Biochemist: This site on a bacterial Lrp/AsnC family leucine-responsive transcriptional regulator mixes charged side chains with leucines, largely on helices. How does an antibody Fv cover the greasy parts without stranding the charges?

The target: MTNKQITLDETDIRLLNALWNSGRATLAELGKDCGLSAPGVADRLRRLERNGVILGYAPRIGLAAAGFGLTAFVEITLGHPSFREAFLDLAASLPEIRECHHVTGSSDYLLKVVCSGTAHLEELISERLKGCPGVAASRTSVVLSTPKDRPDAPLPDRP

The starting Fv, numbered sequentially along each chain: VH: QVQLVQSGAEVKKPGSSVKVSCKASGYEFAFFQLNWVRQAPGQGLEWMGRIHEFAKIEDYNGKFKGRVTITADKSTSTAYMELSSLRSEDTAVYYCARLRAYKYYFNYWGQGTLVTVSS VL: DIVMTQTPLSLPVTPGEPASISCRSSKSLLDGNGYNKLYWYLQKPGQSPQLLIYQGSNRASGVPDRFSGSGSGTDFTLKISRVEAEDVGVYYCAQGNYYPATFGGGTKVEIK

Predicted structure:
């Protein structure tokens, strides 16, 4: 295990926060927010990308507007460790499964799933998840609302 | 124990198609993705695509757009890779490989199938 | 696609001497958990590729201690502390952090 943690300075934090708020900002616009020239921003971004602080750039998608009106969390219990590889392969392959976490507690995995509705969720759970060898139990919690959705790191807002 | 056994070498003419088989044993192949990777003579490895039969997922390298089709037959535990509109550049050894999906490395490989496209 | 650049392309070695192979990725291979999704494979003459190193630095089962991987992010190195005759073949780095999976061009290690 070879994880390298880097130290983020104040400028790095301002740059990351600015990108969070405006992912299509130009280098010049970011420079105004961070007190850097456009080349200076480019150098910092390359370092943050190279070091793995910035993993990529992607749009945030409004799920309801895109036709995905149902979010659920599904707890999975496997009957035996030998089923782990097949389950993880399935989880990696199904686009409805947005997150798969190996968790502590009474279940083995916690999935975040996104579907178009209850009929879609029922098919996913009944046919695909429970159809996977070794799934001994599943427990589903349908999200009624999402009062807070901040998936990124808890960086300081301001210096 | 996991084994992937591929069909034998083939000689093909430009413009034709080839279909390479990969028979899996030692695991339930329908519940694991199977990948195809090729290697031209004296060249490196090139990922072509994958299939997950149970999940009904197929993905292809865009370099091969429209020329490669990967299928599976659950009853025989066999995957197939068909490459159409063959060119001399498609002369290569074609491998099937099982990816350890969550860790993203190939831990089991077929023996390889040489496809020669002669003009 | 993520470009994987290996150097050198050819590496003639004398048995008992060390060898070093570099691999550079066009984009960082650190995932959200801090693991490098970088892999080293060896293809011995006439054989299928076999995994040597996973996640940048972990030796696969059965791989001798003389093989070691290091590096992080975009720059990685495979070292063989003392090359043996059975180590000849083509070494590939590969990334598994971005779709599609991509391989380096290979480094042919051979006995001079």
């Amino acid at each position: 295990m070879t994880n390298k943690q880097i130290t983020l300075d104040e400028t790095d934090i301002r740059l990351l926060n600015a990108l969070w708020n405006s992912g299509r900002a130009t280098l010049a616009e970011l420079g105004k927010d961070c007190g850097l020239s456009a080349p200076g921003v480019a150098d910092r971004l390359r370092r943050l990308e190279r070091n793995g602080v910035i993993l990529g750039y992607a749009p945030r998608i409004g799920l309801a507007a895109a036709g995905f009106g149902l979010t659920a969390f599904v707890e999975i219990t496997l009957g035996h460790p030998s089923f782990r590889e097949a389950f993880l392969d399935l989880a990696a392959s199904l686009p409805e499964i947005r997150e798969c976490h190996h968790v502590t507690g009474s279940s083995d995995y916690l999935l975040k799933v996104v579907c178009s509705g209850t009929a879609h969720l029922e098919e996913l759970i009944s046919e695909r998840l429970k159809g996977c060898p070794g799934v001994a139990a599943s427990r589903t919690s349908v999200v009624l609302s999402t009062p807070k959705d901040r998936p990124d790191a808890p960086l300081p807002d301001r210096p | 124990q996991v084994q992937l056994v591929q069909s034998g070498a083939e000689v093909k003419k430009p413009g034709s198609s080839v279909k390479v088989s990969c028979k899996a044993s030692g695991y339930e192949f329908a519940f694991f993705q199977l990948n195809w990777v090729r290697q031209a003579p004296g060249q490196g490895l090139e990922w072509m695509g994958r299939i997950h039969e149970f999940a009904k997922i197929e993905d292809y390298n865009g370099k091969f757009k429209g020329r490669v089709t990967i299928t599976a037959d659950k009853s025989t535990s066999t995957a197939y890779m068909e490459l159409s509109s063959l060119r001399s550049e498609d002369t290569a050894v074609y491998y099937c490989a099982r990816l350890r999906a969550y860790k993203y490395y190939f831990n089991y490989w077929g023996q390889g199938t040489l496809v020669t496209v002669s003009s | 696609d993520i470009v994987m650049t290996q150097t050198p392309l050819s590496l003639p070695v004398t048995p008992g001497e060390p060898a070093s192979i570099s691999c550079r990725s066009s984009k960082s291979l650190l995932d959200g958990n801090g693991y490098n999704k970088l892999y080293w494979y060896l293809q011995k003459p006439g054989q299928s590729p076999q995994l040597l190193i996973y996640q940048g630095s972990n030796r696969a089962s059965g791989v001798p201690d003389r093989f070691s991987g290091s590096g992080s992010g975009t720059d990685f190195t495979l070292k063989i502390s003392r090359v043996e005759a059975e180590d000849v073949g083509v070494y590939y780095c590969a990334q598994g952090n971005y779709y599609p999976a991509t391989f380096g061009g290979g480094t042919k290690v051979e006995i001079k």

Structural biologist: Every structure and binding outcome here is computed by a prediction model, not measured.

Biochemist: Heavy-chain His52 hydrogen-bonds to target Asp89 and touches Ser93, Tyr102 rests on target Leu88, and Lys103 has no steady partner. With H52F, Y102H and K103L, does the binder hold on any differently?

Structural biologist: Yes, it is predicted to lose hold. His102 hydrogen-bonds to target Glu85 and Asp89, while Leu103 stays free. Phe52 meets target Leu90 and Ser93 but leaves Asp89, which also loses its backbone hydrogen bond with heavy-chain Gln33. That rearrangement may be the cost.

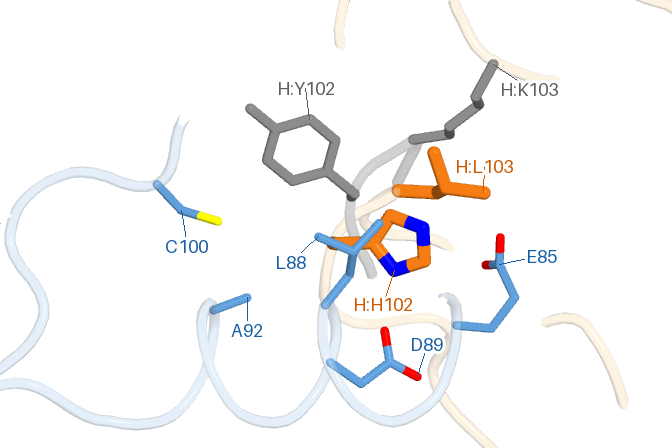
Heavy-chain Y102H and K103L near target Glu85, Leu88 and Asp89, with old side chains gray, new ones orange and target residues blue. Throughout, dashed lines are the polar contacts of just the one model drawn; only those that persist from model to model count as bonds in the text.

Biochemist: Heavy-chain Phe31 touches target Pro133, and Phe54 lies against target Leu90, Arg128 and Gly131. F31N and F54Y with H52F: keep or toss?

Structural biologist: Toss; predicted binding is far worse. No reliable pose emerges, so contacts cannot apportion blame.

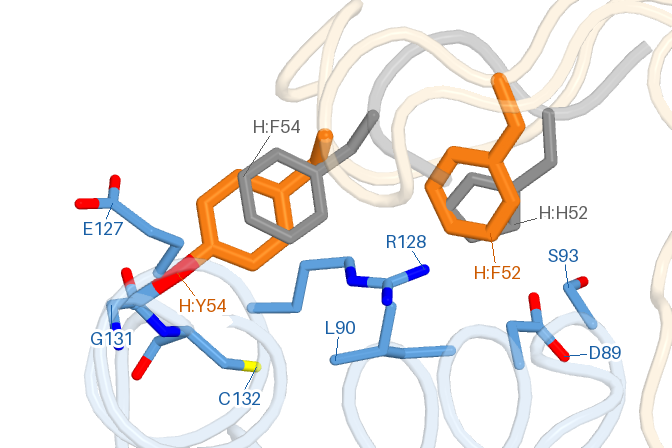
Heavy-chain F54Y and H52F with target Asp89, Leu90, Ser93 and Arg128.

Biochemist: Do heavy-chain H52F and F54Y alone, at those same Asp89 and Leu90 patches, weaken the interaction?

Structural biologist: Yes, the modelled interaction weakens. Tyr54 adds hydrogen bonds to the target backbone at Glu127, Arg128, Gly131 and Cys132, but Phe52 and heavy-chain Gln33 again lose Asp89. The milder decline suggests F31N hurt the previous variant.

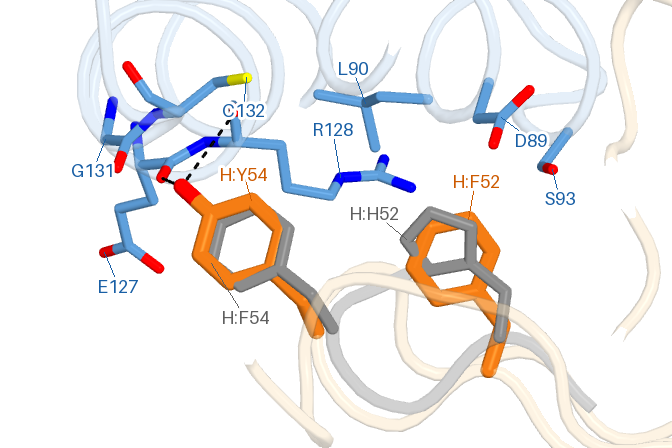
Heavy-chain F54Y and H52F with target Asp89, Leu90, Gly131 and Cys132.

Biochemist: Where does heavy-chain Y102I, at target Leu88, stand when joined by light-chain N36Q and S57G, both at positions without steady contacts?

Structural biologist: About level with the running best, by prediction. Ile102 touches target Arg84, Glu85 and Leu88, and Gln36 hydrogen-bonds to target Asn3. Heavy-chain His52 loses its hydrogen bond, so gains and losses may cancel.

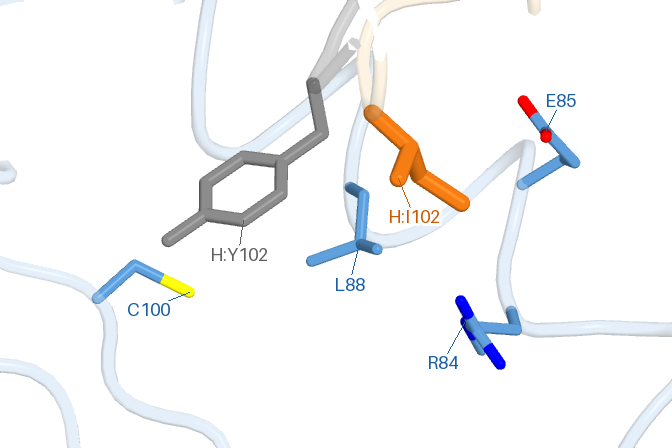
Heavy-chain Y102I with target Arg84, Glu85 and Leu88.

Biochemist: Light-chain Asn97 has no steady contact either. Tell me what N97L plus heavy-chain H52F and F54Y does to affinity.

Structural biologist: It lowers predicted affinity sharply. Phe52 and Tyr54 sit much as they did as a pair, implicating N97L in the extra loss. Leu97 gains no partner, so the contacts don't explain why.

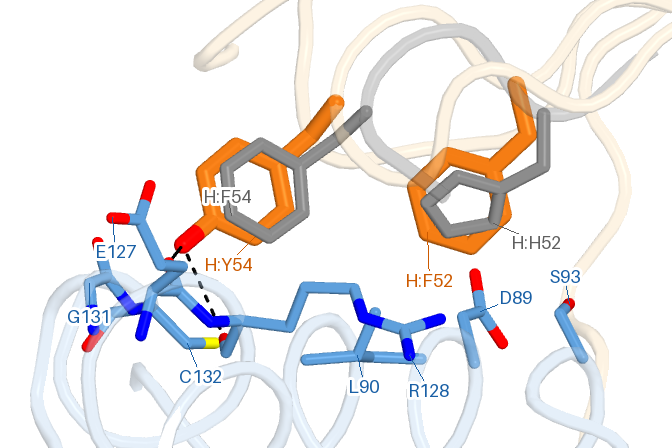
Heavy-chain F54Y and H52F with target Leu90, Ser93, Glu127 and Arg128.

Biochemist: Light-chain Asp31 grazes target Leu55. Is D31Y, with heavy-chain F54D replacing the ring on target Leu90, worse than the running best?

Structural biologist: Yes, far worse in the prediction, with no trustworthy pose. A short carboxylate probably suits that leucine poorly, though D31Y could also contribute.

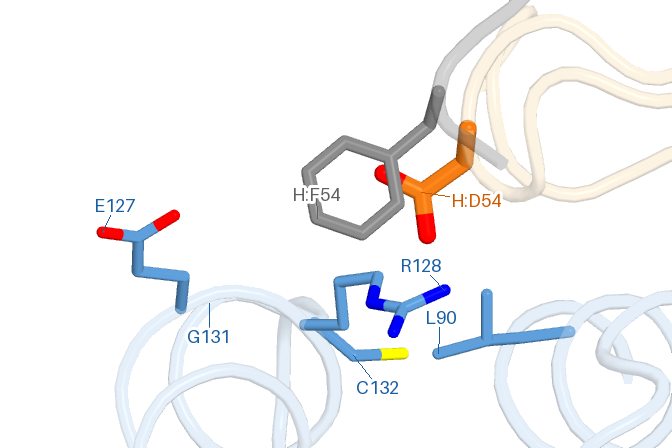
Heavy-chain F54D, laid onto the earlier design's pose, with target Leu90, Arg128 and Gly131.

Biochemist: Light-chain Leu30 brushes target Asn51, Gly52 and Leu55, and Tyr98 also grazes Leu55. With L30I, Y98V and heavy-chain F54Y, does the hold change?

Structural biologist: Yes, it is predicted to hold better, and all three substitutions enter the running best. Tyr54 keeps the ring's packing and hydrogen-bonds to the target backbone at Glu127, Arg128, Gly131 and Cys132. Ile30 settles against Asn51 and Gly52, while Val98 has no steady contact. The added hydroxyl plausibly helps, but its share isn't isolated.

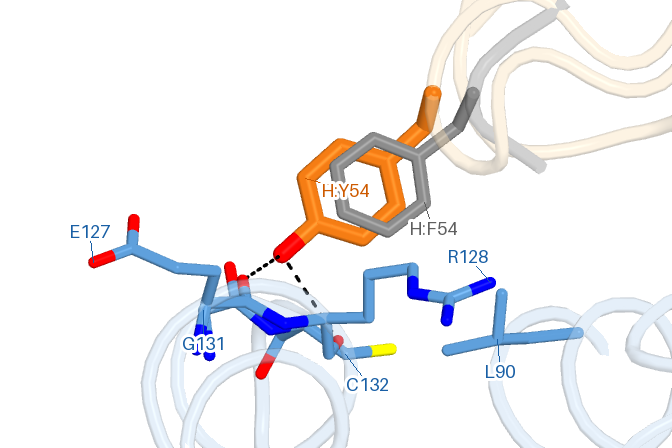
Heavy-chain F54Y with target Leu90, Glu127, Arg128, Gly131 and Cys132.

Biochemist: Heavy-chain Tyr102 still rests on target Leu88, and light-chain Gly56 has no steady partner. Y102H with G56A: keep or toss?

Structural biologist: Either; predicted binding barely changes, and the running best stands. His102 retains Leu88 and hydrogen-bonds to target Glu85, while heavy-chain Tyr54 stops packing against Cys132. The smaller ring seems adequate.

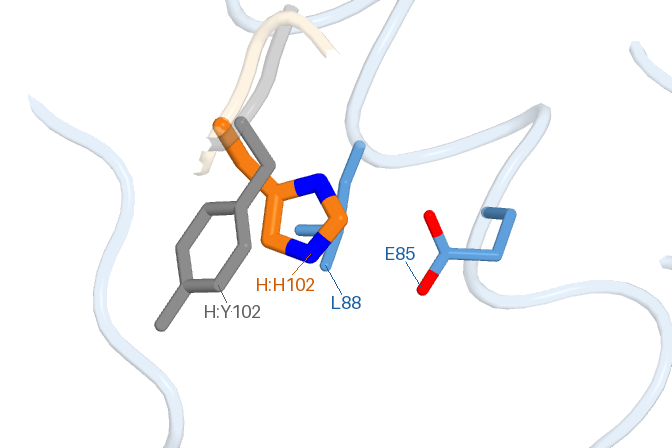
Heavy-chain Y102H with target Glu85 and Leu88.

Biochemist: Heavy-chain Ala55 touches target Leu94, and Leu99 skims target Asp89. Do A55T and L99I weaken the interaction?

Structural biologist: Yes, the computed interaction is weaker. Thr55 keeps Leu94 and hydrogen-bonds to target Ser93, while Ile99 loses contact. Heavy-chain Gln33 engages Asp89 more, but Phe32 stops packing there and His52 loses its hydrogen bond. The branched side chains may nudge the loops out of place.

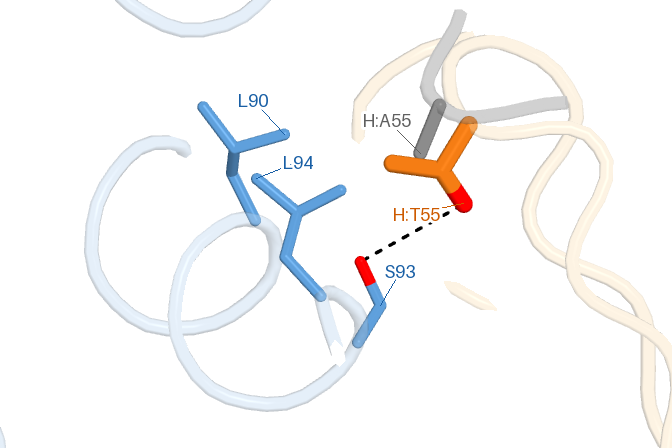
Heavy-chain A55T with target Leu90, Ser93 and Leu94.

Biochemist: Heavy-chain Arg100 forms a salt bridge with target Glu85, beside Tyr102 on Leu88. Where does R100W with Y102W stand?

Structural biologist: Behind the running best in predicted binding. Trp100 packs against and hydrogen-bonds to Glu85, and Trp102 covers target Arg84 and Leu88. A neutral indole probably cannot replace the charge pairing, though the second tryptophan may matter too.

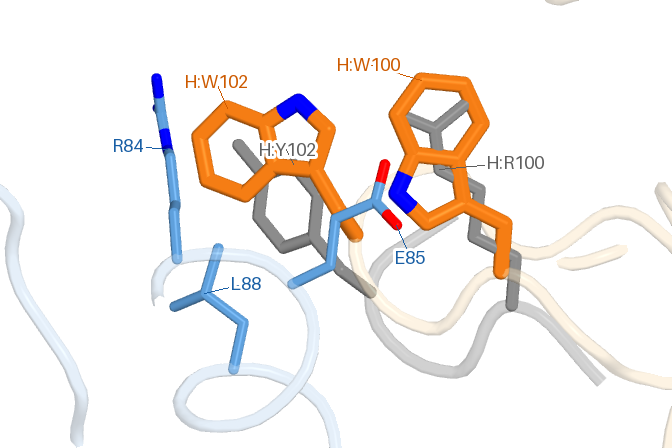
Heavy-chain R100W and Y102W with target Arg84, Glu85 and Leu88.

Biochemist: Tell me what heavy-chain Y102H, at target Leu88, and K103L, at the partnerless lysine, do to affinity on this background.

Structural biologist: They raise predicted affinity, and both join the running best. His102 stays on Leu88, and heavy-chain Gln33 now also packs against target Asp89. Since Y102H with G56A was neutral, K103L may matter, but Leu103 makes no steady contact that explains it. The result also points to H52F as the first variant's liability.

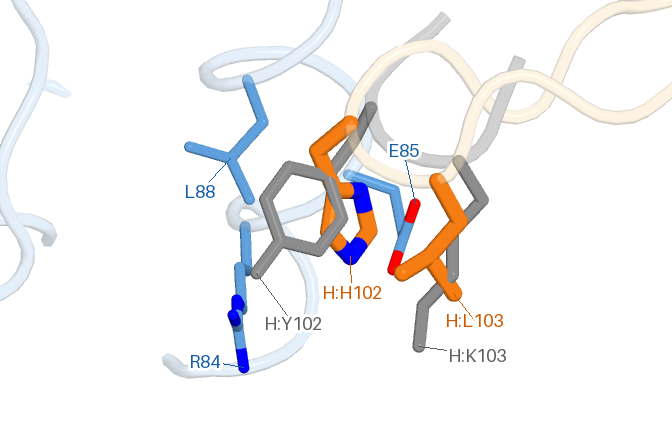
Heavy-chain Y102H and K103L near target Arg84, Glu85 and Leu88.

Biochemist: Heavy-chain His52 now nestles against target Asp89, Leu90 and Ser93, and light-chain Gly32 grazes Leu55. Is H52F with G32N worse than the running best?

Structural biologist: Yes, predicted to be much worse. Phe52 keeps those three neighbours and Asn32 meets Leu55, but heavy-chain Gln33 loses Asp89 and Ala55 loses Leu94. His52 already lacked its hydrogen bond, so I suspect the larger, nonpolar ring shifts the surrounding fit.

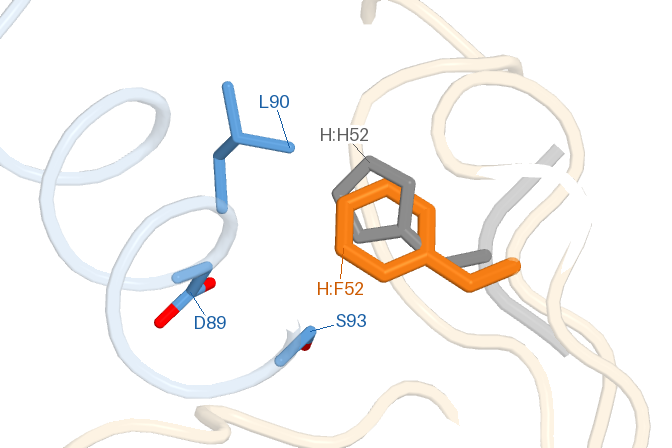
Heavy-chain H52F with target Asp89, Leu90 and Ser93.

Biochemist: Heavy-chain Phe31 covers target Cys132 and Pro133, and Phe32 covers Glu85, Ala86 and Asp89. Light-chain Tyr99 has no steady contact. Do F31N, F32Y and Y99L change the hold?

Structural biologist: Yes, the modelled hold falls steeply. Asn31 only grazes the target, Tyr32 loses Glu85, and heavy-chain Gln33 and His52 leave Asp89. Heavy-chain Lys56 gains a salt bridge with target Glu123, apparently too little to offset the lost packing.

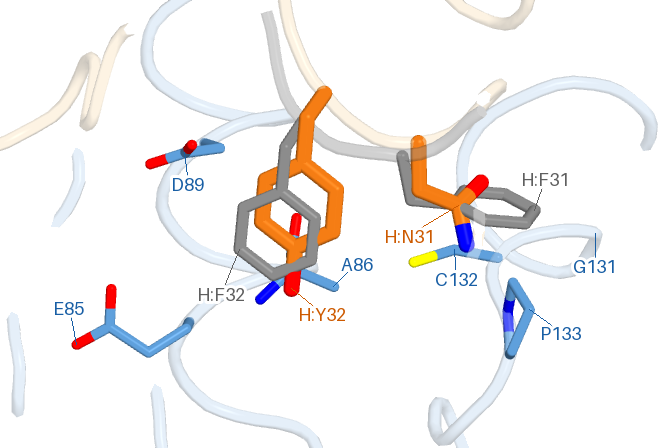
Heavy-chain F31N and F32Y with target Glu85, Ala86, Asp89 and Pro133.

Biochemist: Heavy-chain Phe32 and His52 both touch target Asp89. F32Y with H52F: keep or toss?

Structural biologist: Toss; predicted binding drops a long way. Tyr32 merely brushes target Ala86 and Asp89, while Phe52 and heavy-chain Gln33 leave Asp89. The extra hydroxyl may fit poorly here, although H52F confounds that reading.

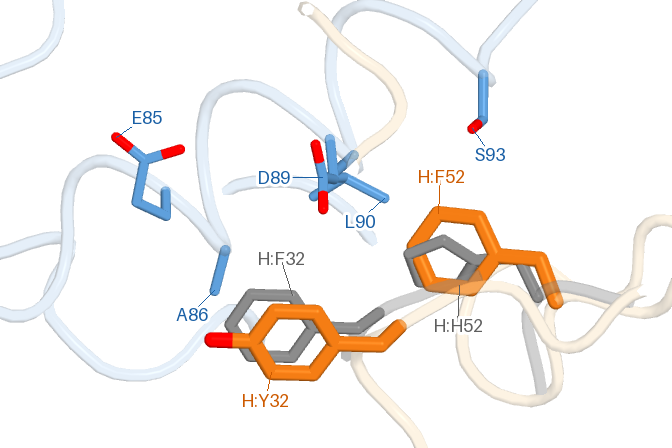
Heavy-chain H52F and F32Y with target Glu85, Ala86, Asp89 and Ser93.

Biochemist: Does heavy-chain F31N, at target Cys132 and Pro133, weaken the interaction alongside H52F at Asp89 and light-chain G96A, where there is no steady contact?

Structural biologist: Yes, greatly, according to the prediction. Asn31 touches target Ala86 and Pro133 but loses Cys132. Phe52 keeps its neighbours, yet heavy-chain Gln33 again loses Asp89 and Ala55 loses Leu94, suggesting the same displaced fit.

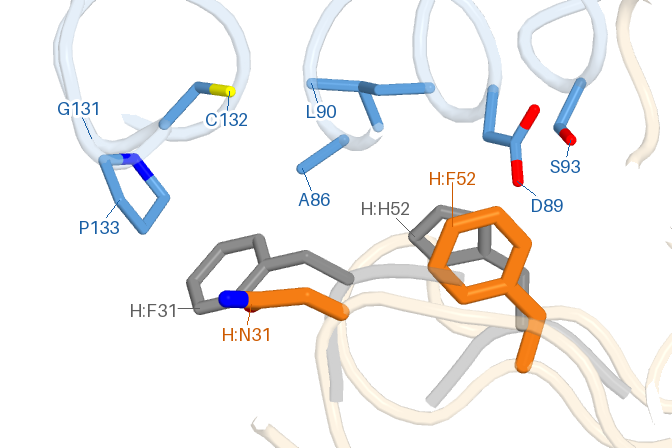
Heavy-chain H52F and F31N with target Ala86, Asp89, Cys132 and Pro133.

Biochemist: Which design is best overall, and what does this target want?

Structural biologist: The one carrying heavy-chain F54Y, Y102H and K103L with light-chain L30I and Y98V. It is predicted to bind better than the start, with moderate confidence in the interface.

Its sequence: VH: QVQLVQSGAEVKKPGSSVKVSCKASGYEFAFFQLNWVRQAPGQGLEWMGRIHEYAKIEDYNGKFKGRVTITADKSTSTAYMELSSLRSEDTAVYYCARLRAHLYYFNYWGQGTLVTVSS VL: DIVMTQTPLSLPVTPGEPASISCRSSKSLIDGNGYNKLYWYLQKPGQSPQLLIYQGSNRASGVPDRFSGSGSGTDFTLKISRVEAEDVGVYYCAQGNVYPATFGGGTKVEIK

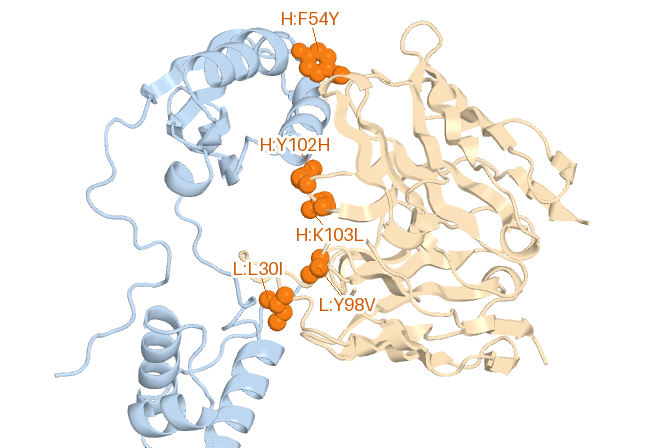
The whole final complex, with the target pale blue, the binder pale orange and side chains that differ from the start as orange spheres.

Structural biologist: The predictions favor a heavy-chain grip centred on target Asp89, with Phe32, Ala101 and a compact His52 around it and the Gln33 backbone hydrogen-bonded to it. They favor heavy-chain Phe31 on target Pro133, Tyr54 combining packing on Leu90 with backbone hydrogen bonds, a small Ala55 on Leu94, and a positive Arg100 opposite Glu85. Heavy-chain position 102 appears to accept tyrosine, histidine or isoleucine against Leu88, and light-chain Ile30 adds packing at target Asn51 and Gly52.

They disfavor variants with heavy-chain Phe52, Asn31, Tyr32 or Asp54, or with the Arg100 salt bridge removed, although each came with other substitutions. Extra hydrogen bonds alone do not ensure better predicted binding, especially when the fit around Asp89 shifts.